Student: The target is riboflavin kinase from Thermoplasma volcanium: MDTSDQYYRAIKKIKEASDSSNKAYLTSSKLANMLGLSQQSASRIIIDLEKLGYITRTVSKRGQLLTITEKGLDLLYTEFAELSRILSIKSNIVMTGIVVPGMGEGKYYISRKQYIIQFQEKLGIIPYLGTLNIKVDPSSIPELRKLRGFTGIHIEGFRTEDRTFGSVKAFRCKTNGVPSFLIMPERTVYTDVVEIISDKYLRNELNLKDGDEVTIEVTA

The starting minibinder is: MTEKEEDEKILKIAIALVKKHLKSEEAYKKFLKNYKENGLKAFYDYMKENPEHKDYVMGLLSLLEESQ

A model of the two together, with the target as the first chain:
Amino acid sequence: MDTSDQYYRAIKKIKEASDSSNKAYLTSSKLANMLGLSQQSASRIIIDLEKLGYITRTVSKRGQLLTITEKGLDLLYTEFAELSRILSIKSNIVMTGIVVPGMGEGKYYISRKQYIIQFQEKLGIIPYLGTLNIKVDPSSIPELRKLRGFTGIHIEGFRTEDRTFGSVKAFRCKTNGVPSFLIMPERTVYTDVVEIISDKYLRNELNLKDGDEVTIEVTA
Amino acid sequence: MTEKEEDEKILKIAIALVKKHLKSEEAYKKFLKNYKENGLKAFYDYMKENPEHKDYVMGLLSLLEESQ
Repeated sequence: MDTSDQYYRAIKKIKEASDSSNKAYLTSSKLANMLGLSQQSASRIIIDLEKLGYITRTVSKRGQLLTITEKGLDLLYTEFAELSRILSIKSNIVMTGIVVPGMGEGKYYISRKQYIIQFQEKLGIIPYLGTLNIKVDPSSIPELRKLRGFTGIHIEGFRTEDRTFGSVKAFRCKTNGVPSFLIMPERTVYTDVVEIISDKYLRNELNLKDGDEVTIEVTA
Repeated sequence: MTEKEEDEKILKIAIALVKKHLKSEEAYKKFLKNYKENGLKAFYDYMKENPEHKDYVMGLLSLLEESQ
């Protein structure tokens, strides 16, 4: 069994034992029993998971508390997305959030001809030169985690003399019923703000201001 | 892709944007004639007549000026 498969199986068992905050009191002995491994092997796995950033741990009077990180959860959600593709299961992802001001990030994507050309060629839109930025509601964060596991439509990164621009993945969606695309970096960034592009000026089309609520619906 | 090829694609996108906005074939043919005769000036003339699209069209044209 390769090492990455062993980490996936361990995170799965830790998650199964975890509360709603992704925390579990687990000894190496108990984890060993859950995995059918020696205590020594389970102890090594816990150390490796912490070192790789999949968990954090706190030792206290009550014992060892393991907390699964966003990176650890992503290991599970990536497998969920893979199995969904293999089994031909579509996920209908619905998120709510509020409109927030852009911090210049929309300018980042729409100010580069190499991205604009690919948005037209691969998404079939001439994008309005700005993004709609949505802070995802805490209640929708599990749906955002699910979406991050999917591949989406690949937008190739590129390099200029001054800097490297990363690859992007795009998802066809509806924002308050209006066709749009949700874009995010392919190299995972664990943020609760998502960026929406469209061939329409969505703030005007939807009469949106900062603080207004929106619903984003993606089929992945 | 070369910078020239990228610029050509941006110009095609800008022309497509103008076509989508103008709604009439007659207005679009007038724009294309102006573009064939006067080049990029056609876009500036378009923006004068369609100020609501100025920022959008100017944004695309500015990508040509930022070529490296």

Tutor: Structures and outcomes alike are computed predictions here, with nothing measured in a lab.

Student: Suppose the first trial introduces Y56W into the binder. What happens to binding?

Tutor: Predicted binding increases, so this becomes the working design. On helix 4, tyrosine hydrogen-bonds to the target backbone at I126 and Y128 and rests against P127 and Y128. Tryptophan instead lies against target I126 and D199, bonding backbone to backbone with D199. Binder E3, E6 and E52 also gain polar contacts, so the benefit may come from a wider rearrangement.

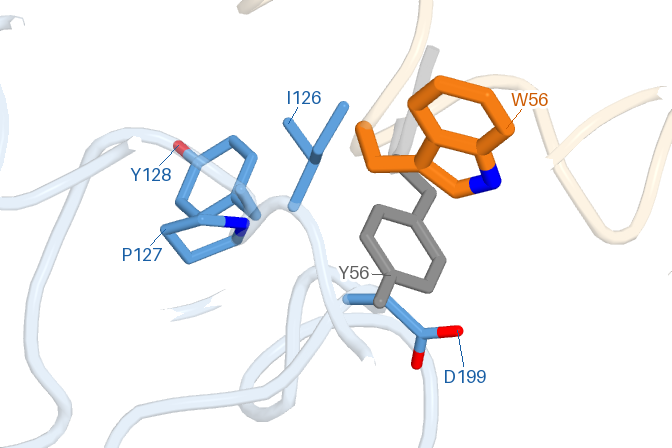
Y56W beside target I126, P127, Y128 and D199, with the old side chain gray and overlaid on the new pose, the new one orange and the target blue. Each close-up shows one of several predicted models, with close polar atoms joined by dashes; the text counts only contacts that most of the models share.

Student: True or false: the E52Q variant and the working design bind about equally?

Tutor: True, as modelled, so E52 stays. This helix 4 position loses its backbone hydrogen bond to target K200 and now only grazes it, suggesting that bond matters little.

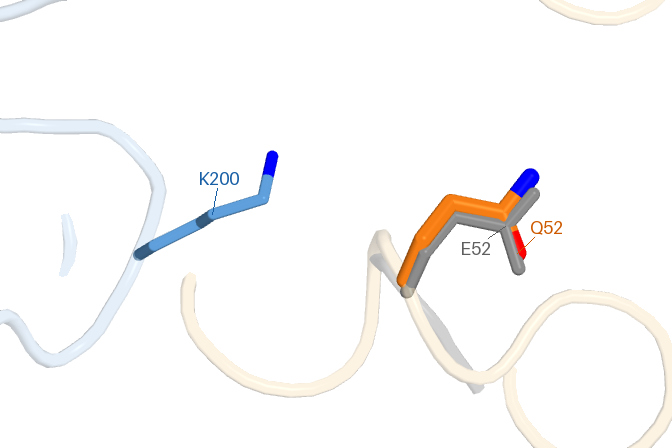
E52Q with target K200.

Student: What is the expected effect of L17T/E52Y?

Tutor: It is expected to diminish binding greatly, and is dropped. On helix 1, L17 rests against target I126, which a short, polar threonine may cover poorly. But the variant cannot be placed reliably, and this trial alone cannot separate the mutations.

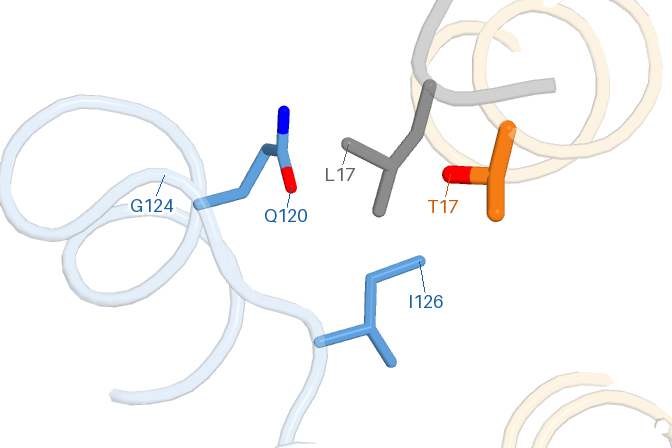
L17T with target Q120, G124 and I126.

Student: Does E3Y/E52W lose or gain affinity?

Tutor: It loses predicted affinity, so neither mutation stays. On helix 1, E3 forms a salt bridge with target K113, which tyrosine merely brushes. W52 finds no stable partner, and binder D55 leaves target Y128 and K200. Either mutation could be responsible.

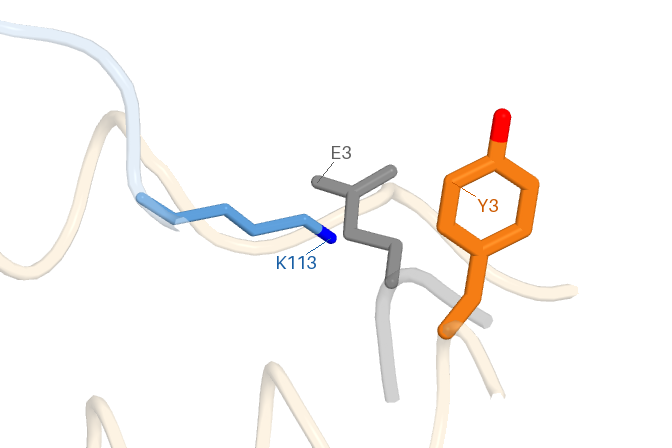
E3Y with target K113.

Student: Is E6Y predicted to strengthen or weaken binding?

Tutor: Neither; predicted binding stays about the same, and E6 remains. On helix 1, glutamate touches target K113 and hydrogen-bonds to Q114. Tyrosine lies against both and I117, perhaps making up in packing for the lost bond.

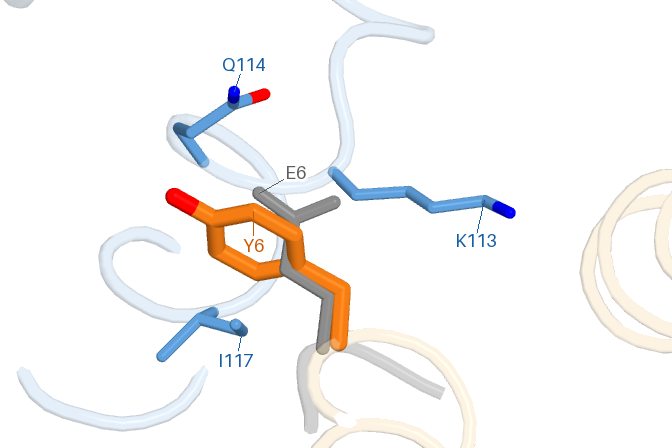
E6Y with target K113, Q114 and I117.

Student: Is the interaction likely to be reinforced by E3Q/E52Y?

Tutor: No, the prediction leaves it as is, and the working design stands. Q3 replaces the salt bridge to target K113 with a hydrogen bond, while Y52 has no lasting contact. The shifts elsewhere match those of E3Y/E52W, so keeping a polar partner for K113 may be the difference. Tolerance of E52Y here also points to L17T as the likelier cause of the earlier large loss.

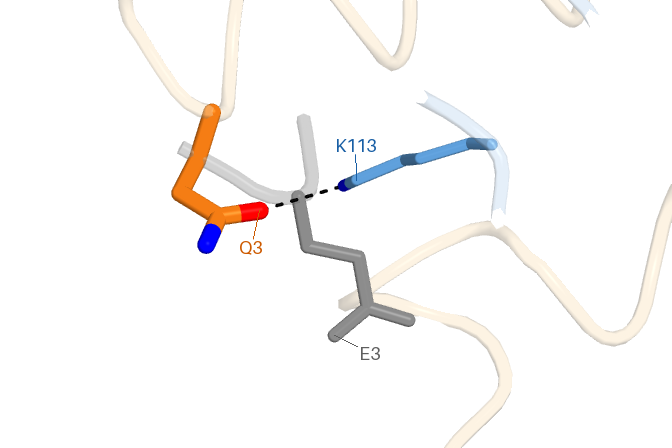
E3Q with target K113.

Student: What happens to binding with A14L?

Tutor: Predicted binding decreases sharply, so alanine stays. A14, on helix 1, only skims target I126. Leucine may crowd the interface or the binder's own core, but there is no dependable pose to check.

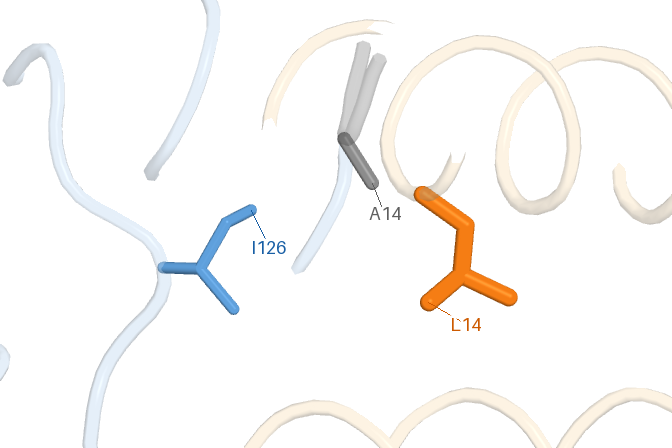
A14L with target I126.

Student: True or false: I13V binds about as well as the working design?

Tutor: False; it is predicted to bind far worse and is discarded. I13, on helix 1, nestles among target I117, Q120 and I126. Valine is one carbon smaller and may underfill this largely hydrophobic patch, though its placement is too uncertain to confirm that.

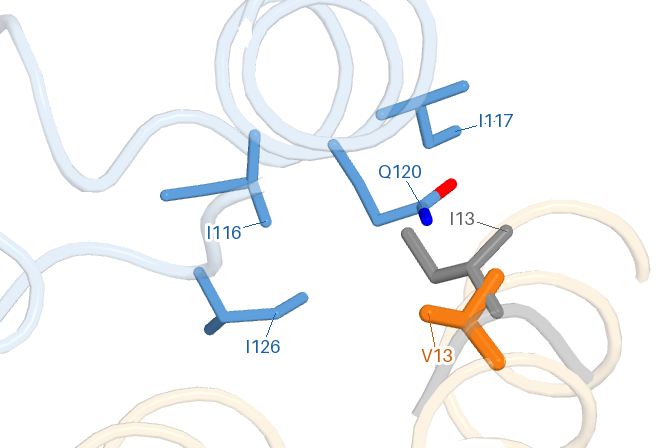
I13V with target I116, I117, Q120 and I126.

Student: What effect should I expect from W56H?

Tutor: It is expected to enhance binding, and joins the working design. Histidine gives up tryptophan's contacts with target D199, but lies along I126, P127 and Y128 and hydrogen-bonds to their backbone. Binder K20 gains a salt bridge to target D199, and binder I10 regains target I116. A compact polar ring seems to suit this loop's exposed backbone. Bonding there cannot be the whole explanation, since tyrosine does so too yet ranks below tryptophan.

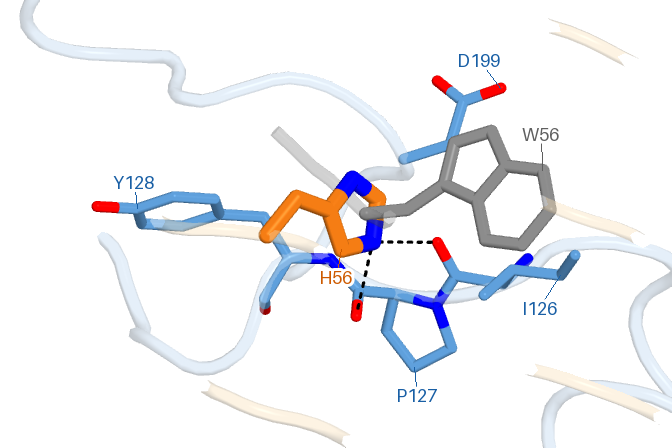
W56H with target I126, P127, Y128 and D199.

Student: Does K20R/D55W gain or lose affinity?

Tutor: Neither is predicted, so both are left out. On helix 1, arginine preserves the salt bridge to target D199 and adds contact with I126. On helix 4, W55 hardly reaches target Y128, like the aspartate it replaces. Binder H56 and L63 lose some packing, possibly offsetting any gain.

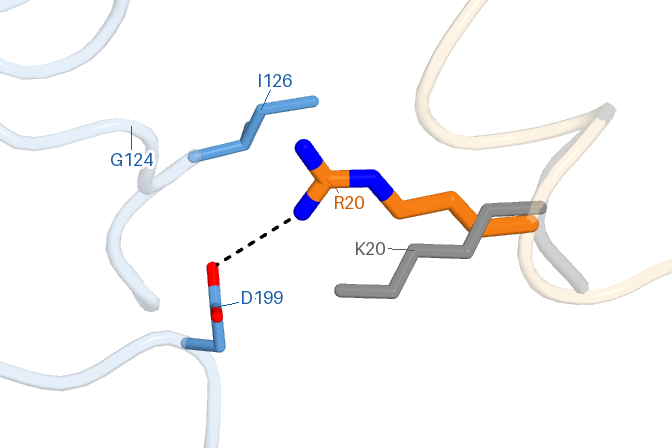
K20R with target G124, I126 and D199.

Student: Would D7N/A16L strengthen or weaken binding?

Tutor: Predicted binding stays about level, and neither helix 1 mutation is kept. N7 hydrogen-bonds to target K113 in place of a salt bridge, and L16 packs against target I126, which alanine only grazes. Binder K20 loses its bridge to target D199, so gains and losses may cancel.

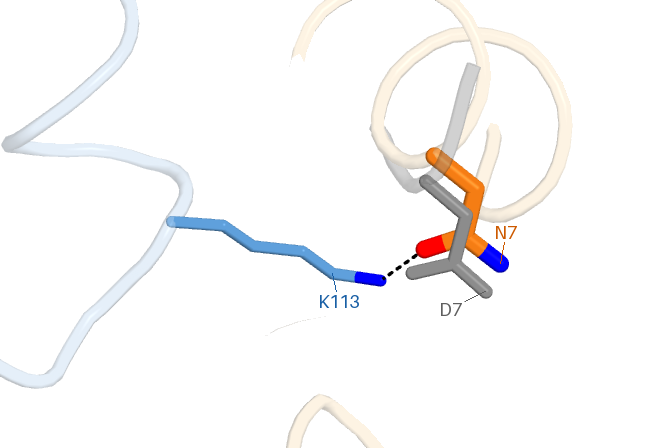
D7N with target K113.

Student: Is L63V likely to reinforce the interaction?

Tutor: No, it is modelled as about unchanged, so leucine stays. On helix 4, L63 touches target S111, K113, I116 and L129. Valine retains K113 and I116, and binder L60 gains contact with I116, perhaps compensating for the smaller side chain.

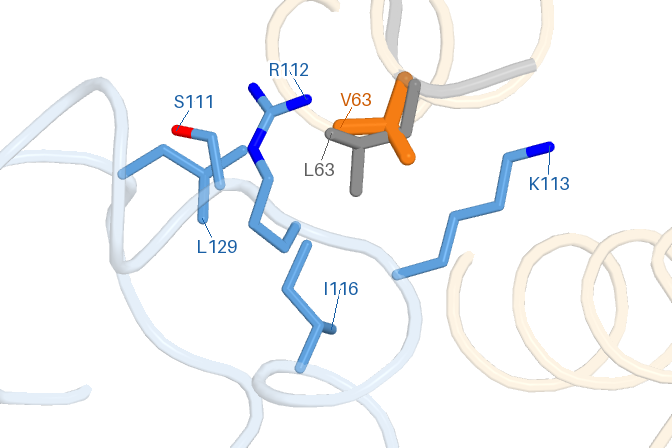
L63V with target S111, R112, K113, I116 and L129.

Student: And what happens with L63Q?

Tutor: Predicted binding decreases, and L63 again stays. Glutamine hydrogen-bonds to the target backbone at S111 and K113 but abandons I116 and L129. Binder H56 also loses its bonds to target I126 and Y128. Since valine is tolerated, hydrophobic contact here appears worth more than the new hydrogen bonds.

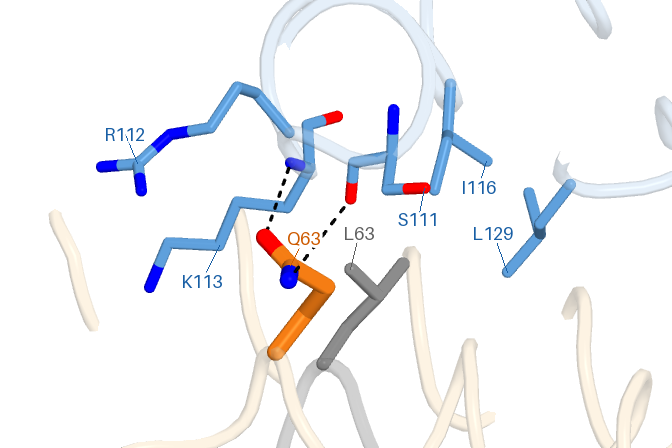
L63Q with target S111, R112, K113, I116 and L129.

Student: True or false: E66Q/Q68N and the working design bind about equally?

Tutor: False; the variant is predicted to bind better and becomes the working design. In the binder's terminal loop, E66 scarcely meets target S111, and Q68 has no steady partner. Now Q66 hydrogen-bonds to the target backbone at S111 and K113 and leans on R112. N68 hydrogen-bonds to target Q114 and pairs backbone to backbone with E161. These neutral amides plausibly anchor the tail, though neither can take the credit alone.

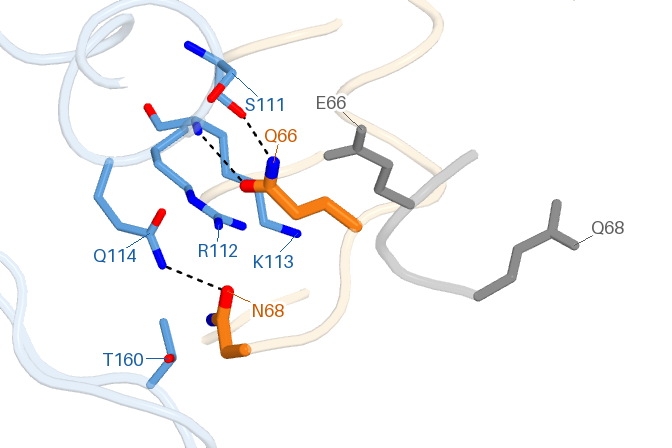
E66Q/Q68N with target S111, R112, K113, Q114 and T160.

Student: What is the expected effect of E6L?

Tutor: Essentially none is expected, so E6 is retained. Glutamate now rests against target K113, Q114 and I117, whereas leucine keeps K113 and Q114. The negative charge here seems dispensable.

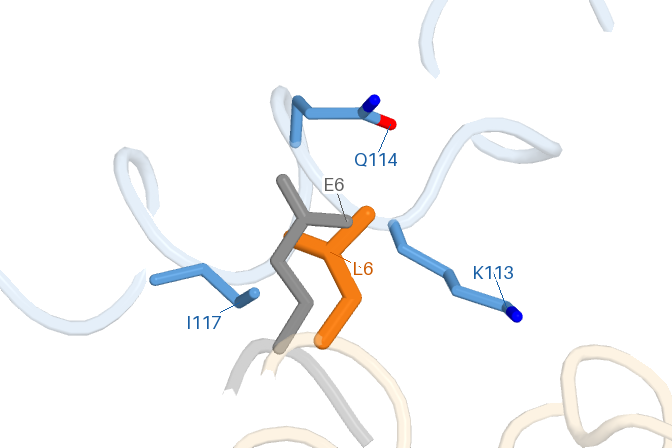
E6L with target K113, Q114 and I117.

Student: Does E6F lose or gain affinity?

Tutor: It loses predicted affinity and is set aside. Phenylalanine touches the same target residues as glutamate, while binder N68 loses its backbone bond to target E161. That may contribute, but the local contacts do not explain the loss, particularly as tyrosine is tolerated in an earlier working design.

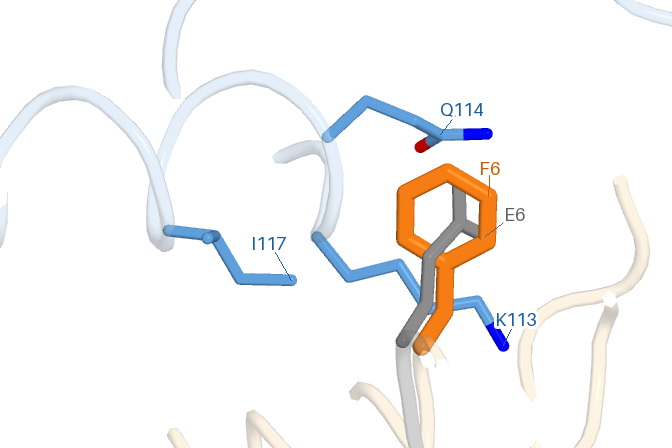
E6F with target K113, Q114 and I117.

Student: Which design is best overall?

Tutor: The one carrying Y56H/E66Q/Q68N, predicted to bind far better than the start, with a confidently modelled interface: MTEKEEDEKILKIAIALVKKHLKSEEAYKKFLKNYKENGLKAFYDYMKENPEHKDHVMGLLSLLEQSN

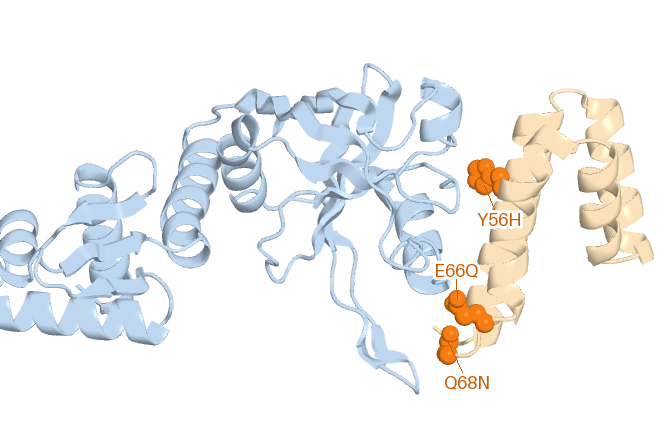
The final complex, with the target pale blue, the binder pale orange and side chains differing from the start as orange spheres.

Student: So what does this target want from a binder?

Tutor: The predictions favor a hydrophobic face on helix 1, with I10, I13 and L17 covering target I116, I117 and I126. Complementary charges surround it: binder E3 and D7 meet target K113, binder K9 meets target E121, and binder K20 meets target D199. Amides at binder positions 3 and 7 appear acceptable, though each is seen only alongside another mutation.

On helix 4, they favor histidine at 56, against the target backbone from I126 to Y128, and an aliphatic side chain at 63, near binder L60. In the tail, they favor Q66 and N68 together as hydrogen-bonding partners.

They disfavor shortening binder I13, enlarging A14 to leucine, and placing glutamine at 63 or phenylalanine at 6. Threonine at 17 and tyrosine at 3 are probably also best avoided, although that evidence comes from paired mutations.